Edits to a minibinder against a Microbacteriaceae NIPSNAP family protein

The target was a NIPSNAP family protein from Microbacteriaceae.

Target sequence: MITIHLRYQIDPEQLDTFTEYGRRWIRLVNRLGGDHHGYFLPAEGDNDEAFALFSFPSLAAYEQYRRAAETDQECIDAYELVRGTGCIVRFERRFQTPLFGDAAVMGEPA

Starting binder sequence: SNYGWYTPEEVNIEIDLMVALFKLRKALEETSEEDEELRKAIREAIEIVEDAKMLLEERVRRR

Computed backbone of the complex, before any changes:
């Protein structure tokens, strides 16, 4: 299992555009075989930082997803939404091993 | 620290390369299977654009 961690610096005046970008990618990653954990938008503190997390079973599966996105009209449309707008000032991609909770095992809440 | 930030310009370049790949692959799908010369030319263009995208990604990773 590999988790992709996207770190964004965004233009705060274009948060609505970035929010739509994130909403589309949550659905697109899930449709293309991933497990999207969400976009995390500014709330308290810096108003220009955002994060996204999604997972695939392996790095090879992630690379297959990347190739599929290059032939997918909806993925291209999502990229075109932000092309030239400057709403993404910069972003970083990291690959991490996830450690997820197991509420059925760990939390056994009532 | 893990550096690998895309600048706004690099974001646009990567998107443009992805769009170019999308259009070239679409053109290949629409080209007659019997037109071997045109299909070969389109596949070669795809490889060049793929190489350019990989070069951009490597440049970003090295920073």
């Amino acid at each position: 299992m590999i988790t992709i961690h996207l770190r964004y610096q965004i233009d705060p005046e274009q948060l609505d555009t970035f929010t739509e970008y994130g909403r589309r990618w949550i659905r697109l990653v899930n449709r293309l075989g991933g497990d999207h954990h969400g976009y995390f938008l500014p709330a308290e503190g810096d108003n220009d930082e955002a994060f996204a997390l999604f997972s695939f079973p392996s790095l090879a599966a992630y690379e297959q997803y990347r190739r599929a996105a290059e032939t997918d009209q909806e993925c291209i449309d999502a990229y075109e939404l932000v092309r030239g707008t400057g709403c993404i000032v910069r972003f970083e991609r990291r690959f991490q091993t996830p450690l997820f909770g197991d509420a059925a095992v760990m939390g056994e809440p009532a | 620290s893990n550096y690998g930030w895309y600048t706004p310009e690099e974001v646009n370049i990567e998107i443009d390369l992805m769009v170019a790949l999308f259009k070239l692959r679409k053109a290949l799908e629409e080209t007659s299977e019997e037109d071997e010369e045109l299909r070969k030319a389109i596949r070669e263009a795809i490889e060049i654009v793929e190489d350019a995208k990989m070069l951009l990604e490597e440049r970003v990773r090295r920073r």

All structures and binding effects described here were computed, and none was measured experimentally.

The first mutant, made with the starting binder as the reference, was Y6→L + D16→Q. Y6, in the N-terminal loop, packed against target F91 and shared a backbone hydrogen bond with it, while D16, in helix 1, formed a salt bridge with target R83. The pair produced much weaker predicted binding. The binder could not be placed reliably, perhaps because it had lost both an aromatic ring and a charge pair.

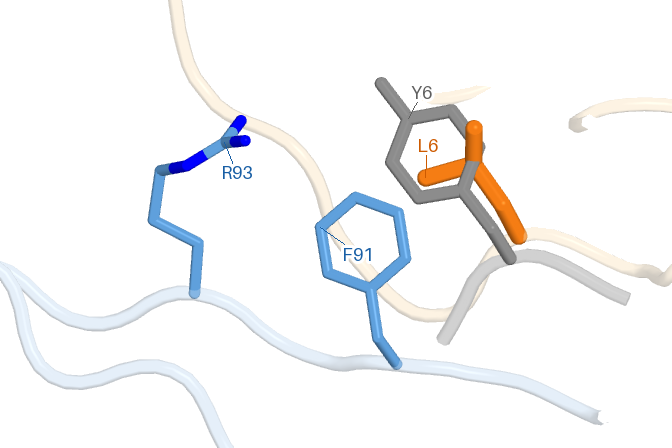
Y6→L beside target F91 and R93, with the old side chain gray, the new one orange and target residues blue. Throughout, dashed lines are the polar contacts of just the one model drawn; the text follows the consensus of the predictions, so the two can differ.

In I15→T + K53→Q, helix 1 residue I15 had rested against target Y79 and R83, and helix 2 residue K53 had paired with target E70 near the like-charged R66. Computed against the reference, the outcome was negative for binding. No dependable pose emerged, and either lost hydrophobic packing or the missing salt bridge could have been responsible.

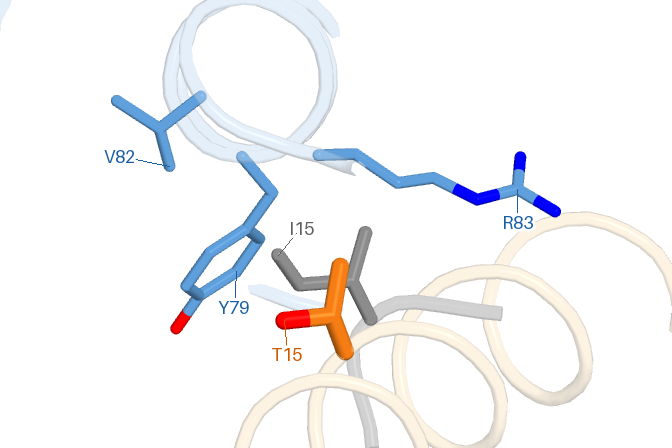
I15→T with target Y79, V82 and R83.

D16→P + E57→L replaced the acids that paired with target R83 from helix 1 and target R66 from helix 2. The predicted call was much worse, and the binding mode became uncertain. Neither replacement could form a salt bridge, and proline may also have distorted the helix.

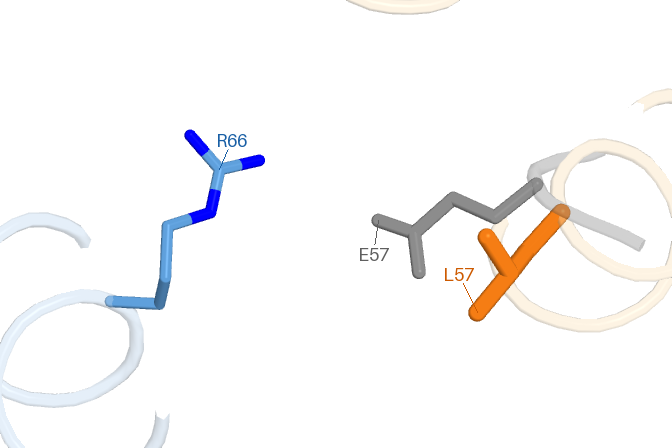
E57→L with target R66.

L21→A shortened a helix 1 residue that only grazed target E70. It left predicted binding essentially unaltered, and the reference was retained. Alanine made no persistent target contact, suggesting that the leucine had contributed little.

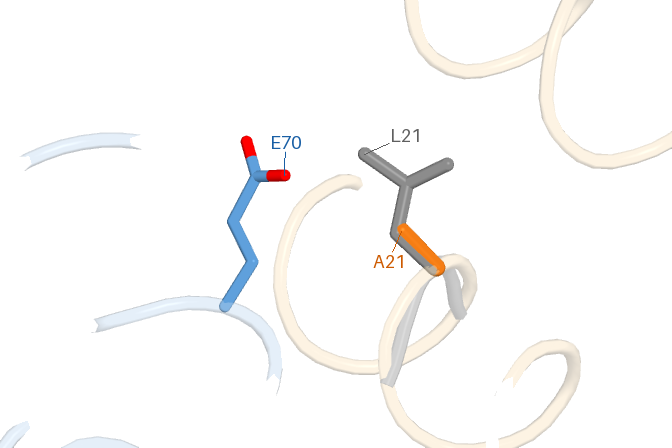
L21→A with target E70.

N2→T + I15→K changed a loop residue that brushed target E92 and the isoleucine lying on target Y79 and R83. The computed outcome was strongly negative, with no well-defined pose. Lysine would have put a positive charge into a packed site beside an arginine, although the two edits were not separated.

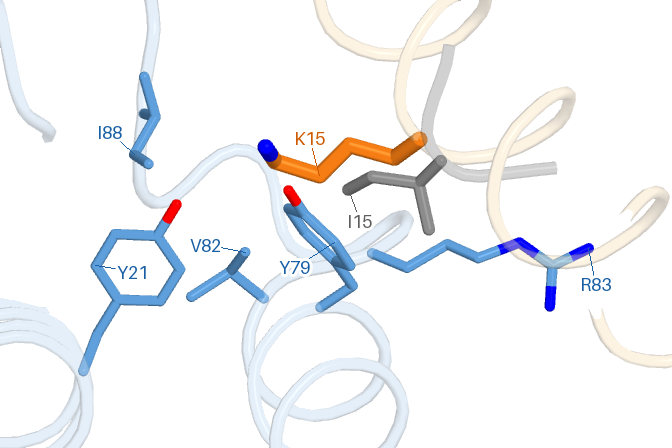
I15→K with target Y21, Y79, V82, R83 and I88.

V11→I enlarged a helix 1 residue that packed against target F91. The predicted call was better, and this mutant became the reference. Isoleucine kept F91 and also reached target I88, so its extra carbon probably filled the hydrophobic site more completely.

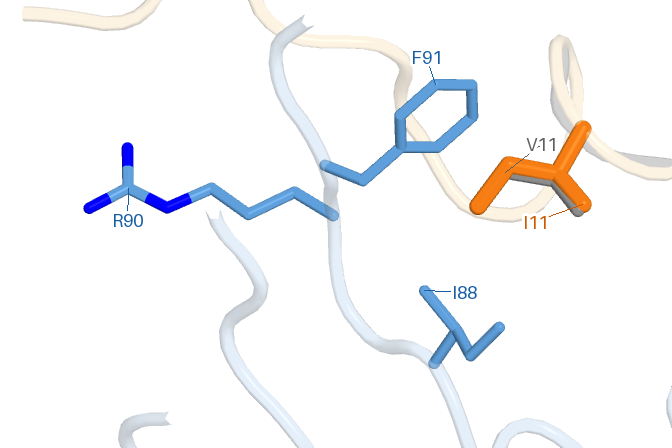
V11→I with target I88, R90 and F91.

In N12→D + T31→S, helix 1 residue N12 had leaned on target R83 and hydrogen-bonded to the backbone of target G84, whereas loop residue T31 had no lasting target contact. The edits produced about the same predicted binding and were not kept. D12 preserved the asparagine's contacts and added a salt bridge to R83, possibly of little value because binder D16 already paired with that arginine.

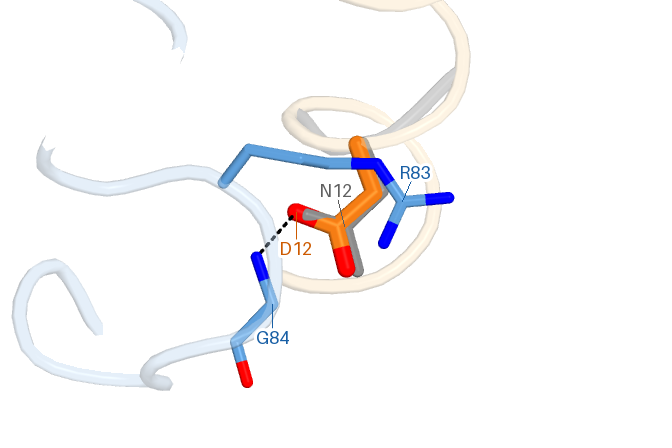
N12→D with target R83 and G84.

W5→I + E57→R replaced the loop tryptophan spread across target R7, R90, F91 and E92, and the helix 2 partner of target R66. Relative to the reference, the computed outcome was negative. I5 reached only R90 and E92, and R57 paired with target E63 instead. Reduced coverage of the target's strands or the exchanged salt bridge could explain the loss.

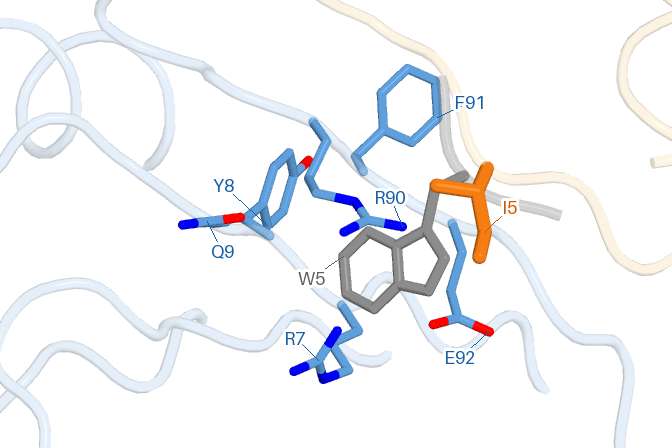
W5→I with target R7, Y8, Q9, R90, F91 and E92.

Y3→K + N12→Y altered a loop residue lightly touching target E92 and the asparagine at target R83 and G84. The call was worse for predicted binding. K3 remained marginal, while Y12 packed on R83 and G84 but hydrogen-bonded to the backbone of target G86 instead. The ring may have suited this loop less well than a compact polar group, though lysine could have contributed.

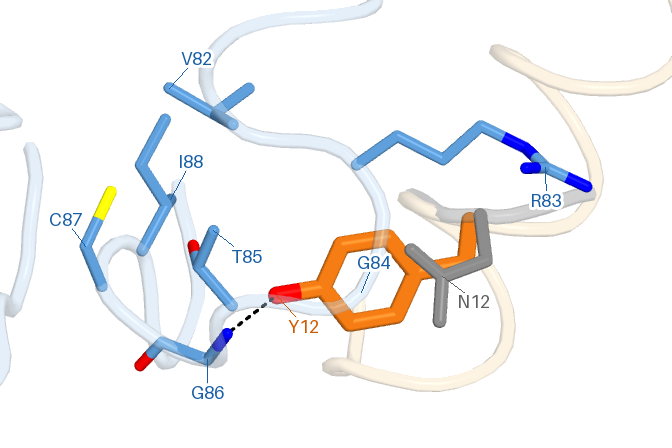
N12→Y with target residues V82 through I88.

Y6→A removed the loop ring that lay against target F91. The result was weaker predicted binding. Alanine retained the backbone hydrogen bond and some packing with F91, but binder F22 lost contact with target D72. The ring probably supplied surface or support that a methyl group could not.

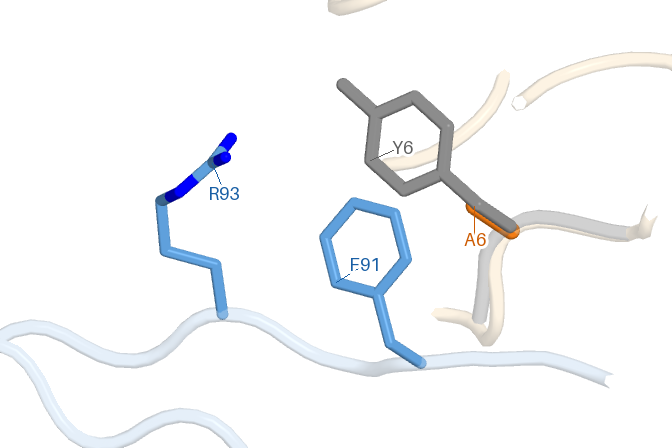
Y6→A with target F91 and R93.

I11→K changed the helix 1 residue seated on target I88 and F91. The computed outcome was strongly negative, and no trustworthy pose remained. Burying a charge against these nonpolar side chains was presumably costly.

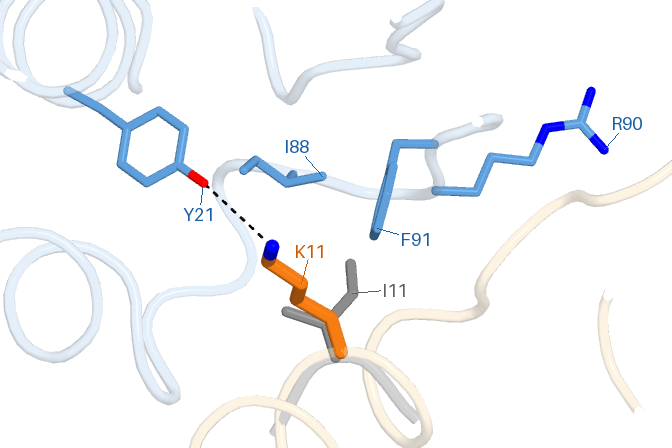
I11→K with target Y21, I88, R90 and F91.

M18→I replaced a helix 1 methionine that rested on target Y79. The predicted call was better, and the edit entered the reference. I18 touched target E70 as well as Y79, binder V19 gained target I76 while losing E80, and binder R25 left target T71. The branched, less flexible side chain may have seated the helix more snugly.

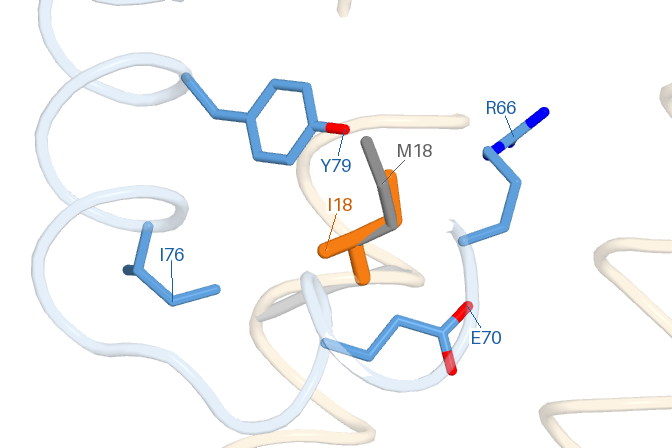
M18→I with target R66, E70, I76 and Y79.

R25→F replaced the helix 1 arginine that formed a salt bridge with target E70. It produced tighter predicted binding and was carried forward. F25 packed against target T71, binder L21 settled onto E70, and binder E50 gained a salt bridge with target R67. Nonpolar packing and these adjustments apparently outweighed the original charge pair.

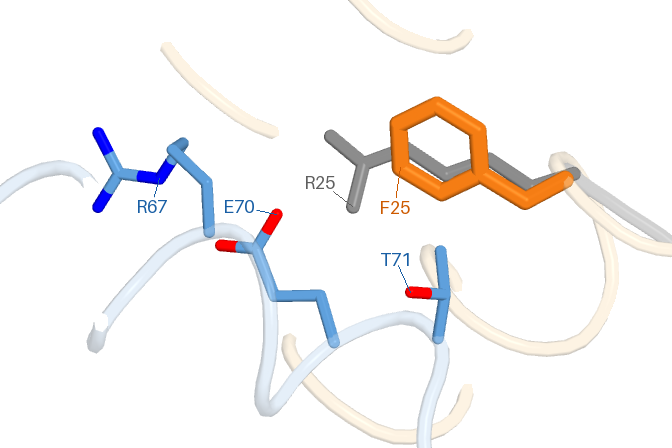
R25→F with target R67, E70 and T71.

E34→G changed a loop residue with no stable target contact. The computed outcome was essentially flat, so the reference stood. Glycine likewise stayed clear of the target, and a new contact between binder W5 and target Y8 brought no evident benefit.

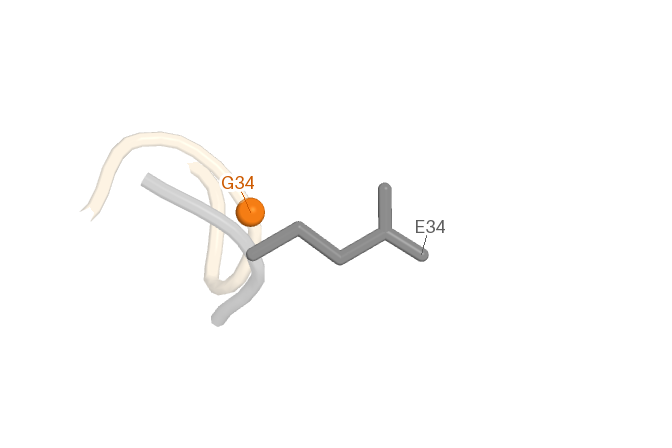
E34→G, with no target residue near enough to draw.

In E14→Y + E50→L, E14 of helix 1 had paired with target R66, while E50 of helix 2 had packed and paired with target R67 near the like-charged E70. The predicted call was worse. Y14 offered R66 a hydrogen bond, and L50 merely skimmed E70. Losing the salt bridges probably cost more than was gained by removing the repulsion.

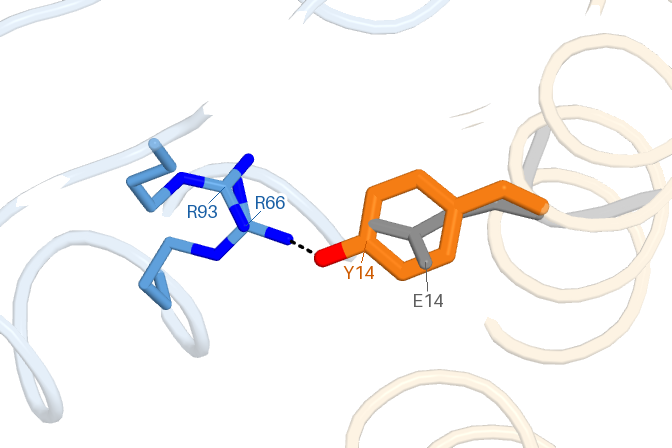
E14→Y with target R66 and R93.

V19→Y placed a ring where helix 1 met target I76 and E80. It produced much weaker predicted binding. Tyrosine kept only I76, and binder N12 no longer packed on target R83, suggesting that the added bulk disturbed the fit along the helix.

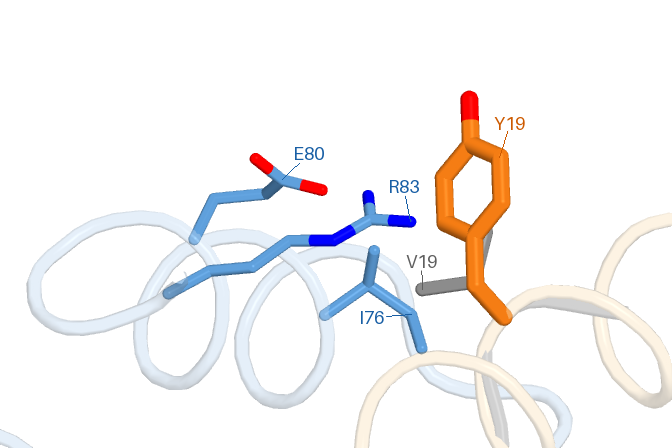
V19→Y with target I76, E80 and R83.

Y3→E + L21→V changed a loop residue at the fringe of target E92, R93 and R94, and the helix 1 leucine on target E70. The computed outcome was positive, making this the reference. E3 had no steady target contact, V21 still lay on E70, and binder K53 was no longer close to the like-charged target R67. Less repulsion may have helped, but the contacts did not show which edit mattered.

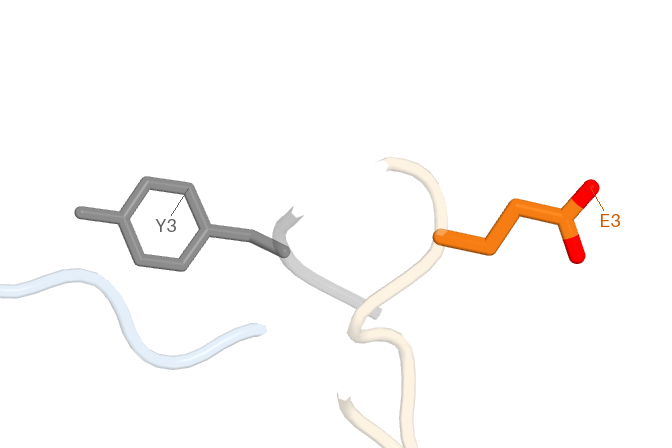
Y3→E, with the old binder laid onto the new pose and no target residue near enough to draw.

D16→G + V21→L altered the helix 1 residues that paired with target R83 and packed on target E70, respectively. The predicted call was worse. G16 scarcely reached R83, and binder N12 stopped packing on it. L21 kept E70, while binder K53 again approached target R67. The lost salt bridge, glycine's poor helix propensity and the restored leucine were all possible causes.

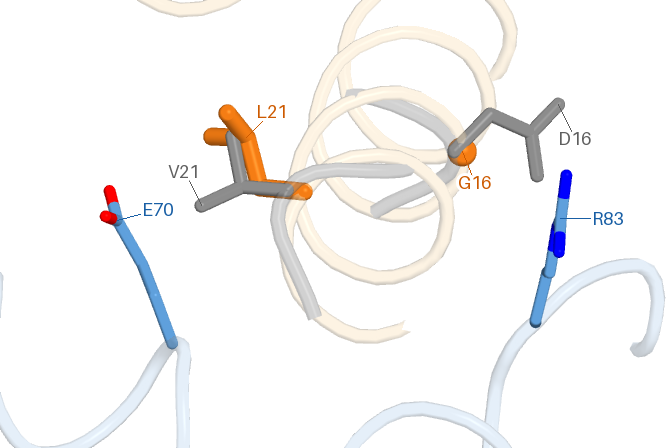
D16→G + V21→L with target R83 and E70.

I11→A trimmed the helix 1 side chain contacting target I88 and F91. The result was much weaker predicted binding. Alanine touched only F91, and binder N12 lost its packing on target R83. Together with the valine and lysine variants, this suggested a site that needed enough nonpolar bulk to fill it.

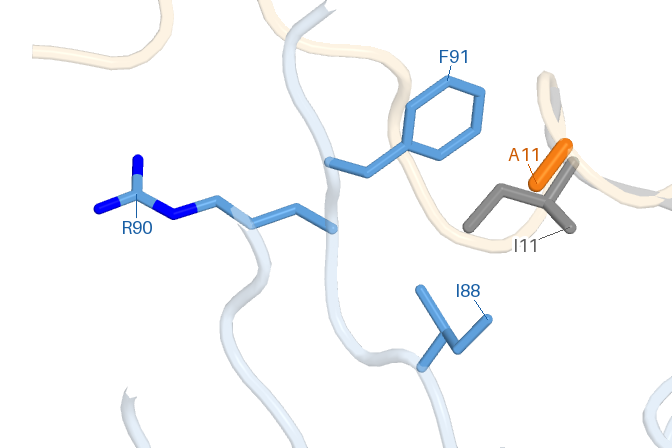
I11→A with target I88, R90 and F91.

The best design overall carried Y3→E + V11→I + M18→I + L21→V + R25→F. It had a confidently modelled interface and was predicted to bind far better than the starting binder.

Final binder sequence: SNEGWYTPEEINIEIDLIVAVFKLFKALEETSEEDEELRKAIREAIEIVEDAKMLLEERVRRR

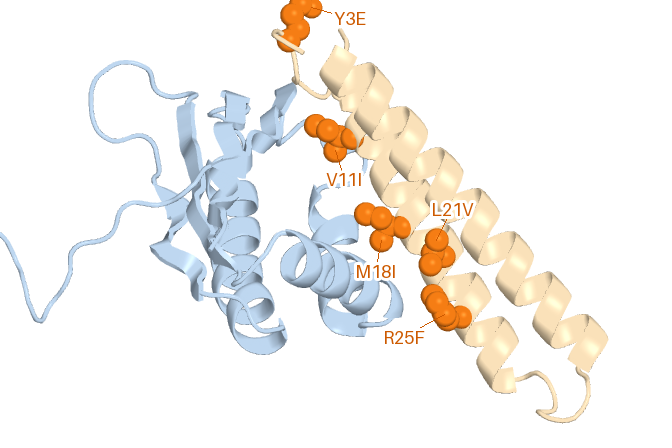
The final complex, with the target pale blue, the binder pale orange and side chains that differ from the start as orange spheres.

The predictions favored a largely hydrophobic binder face with well-matched side-chain sizes: isoleucine at 11 against target I88 and F91, isoleucine at 18 against target Y79, valine at 19 against target I76, and phenylalanine at 25 against target T71. They also supported keeping Y6 on target F91 and, from paired edits only, W5 across the target's strands and I15 on target Y79 and R83. Binder P8 and F22 contacted target V89 and the E70–I76 region, respectively, but were never varied.

Around this face, the predictions favored a compact polar residue at binder position 12 and acids at 14, 16 and 50 facing target R66, R83 and R67, although this evidence, like that for E3 and V21, came from combined edits. They disfavored lysine or alanine at 11, alanine at 6 and tyrosine at 19, and, less certainly, polar residues at 15 and proline or glycine at 16.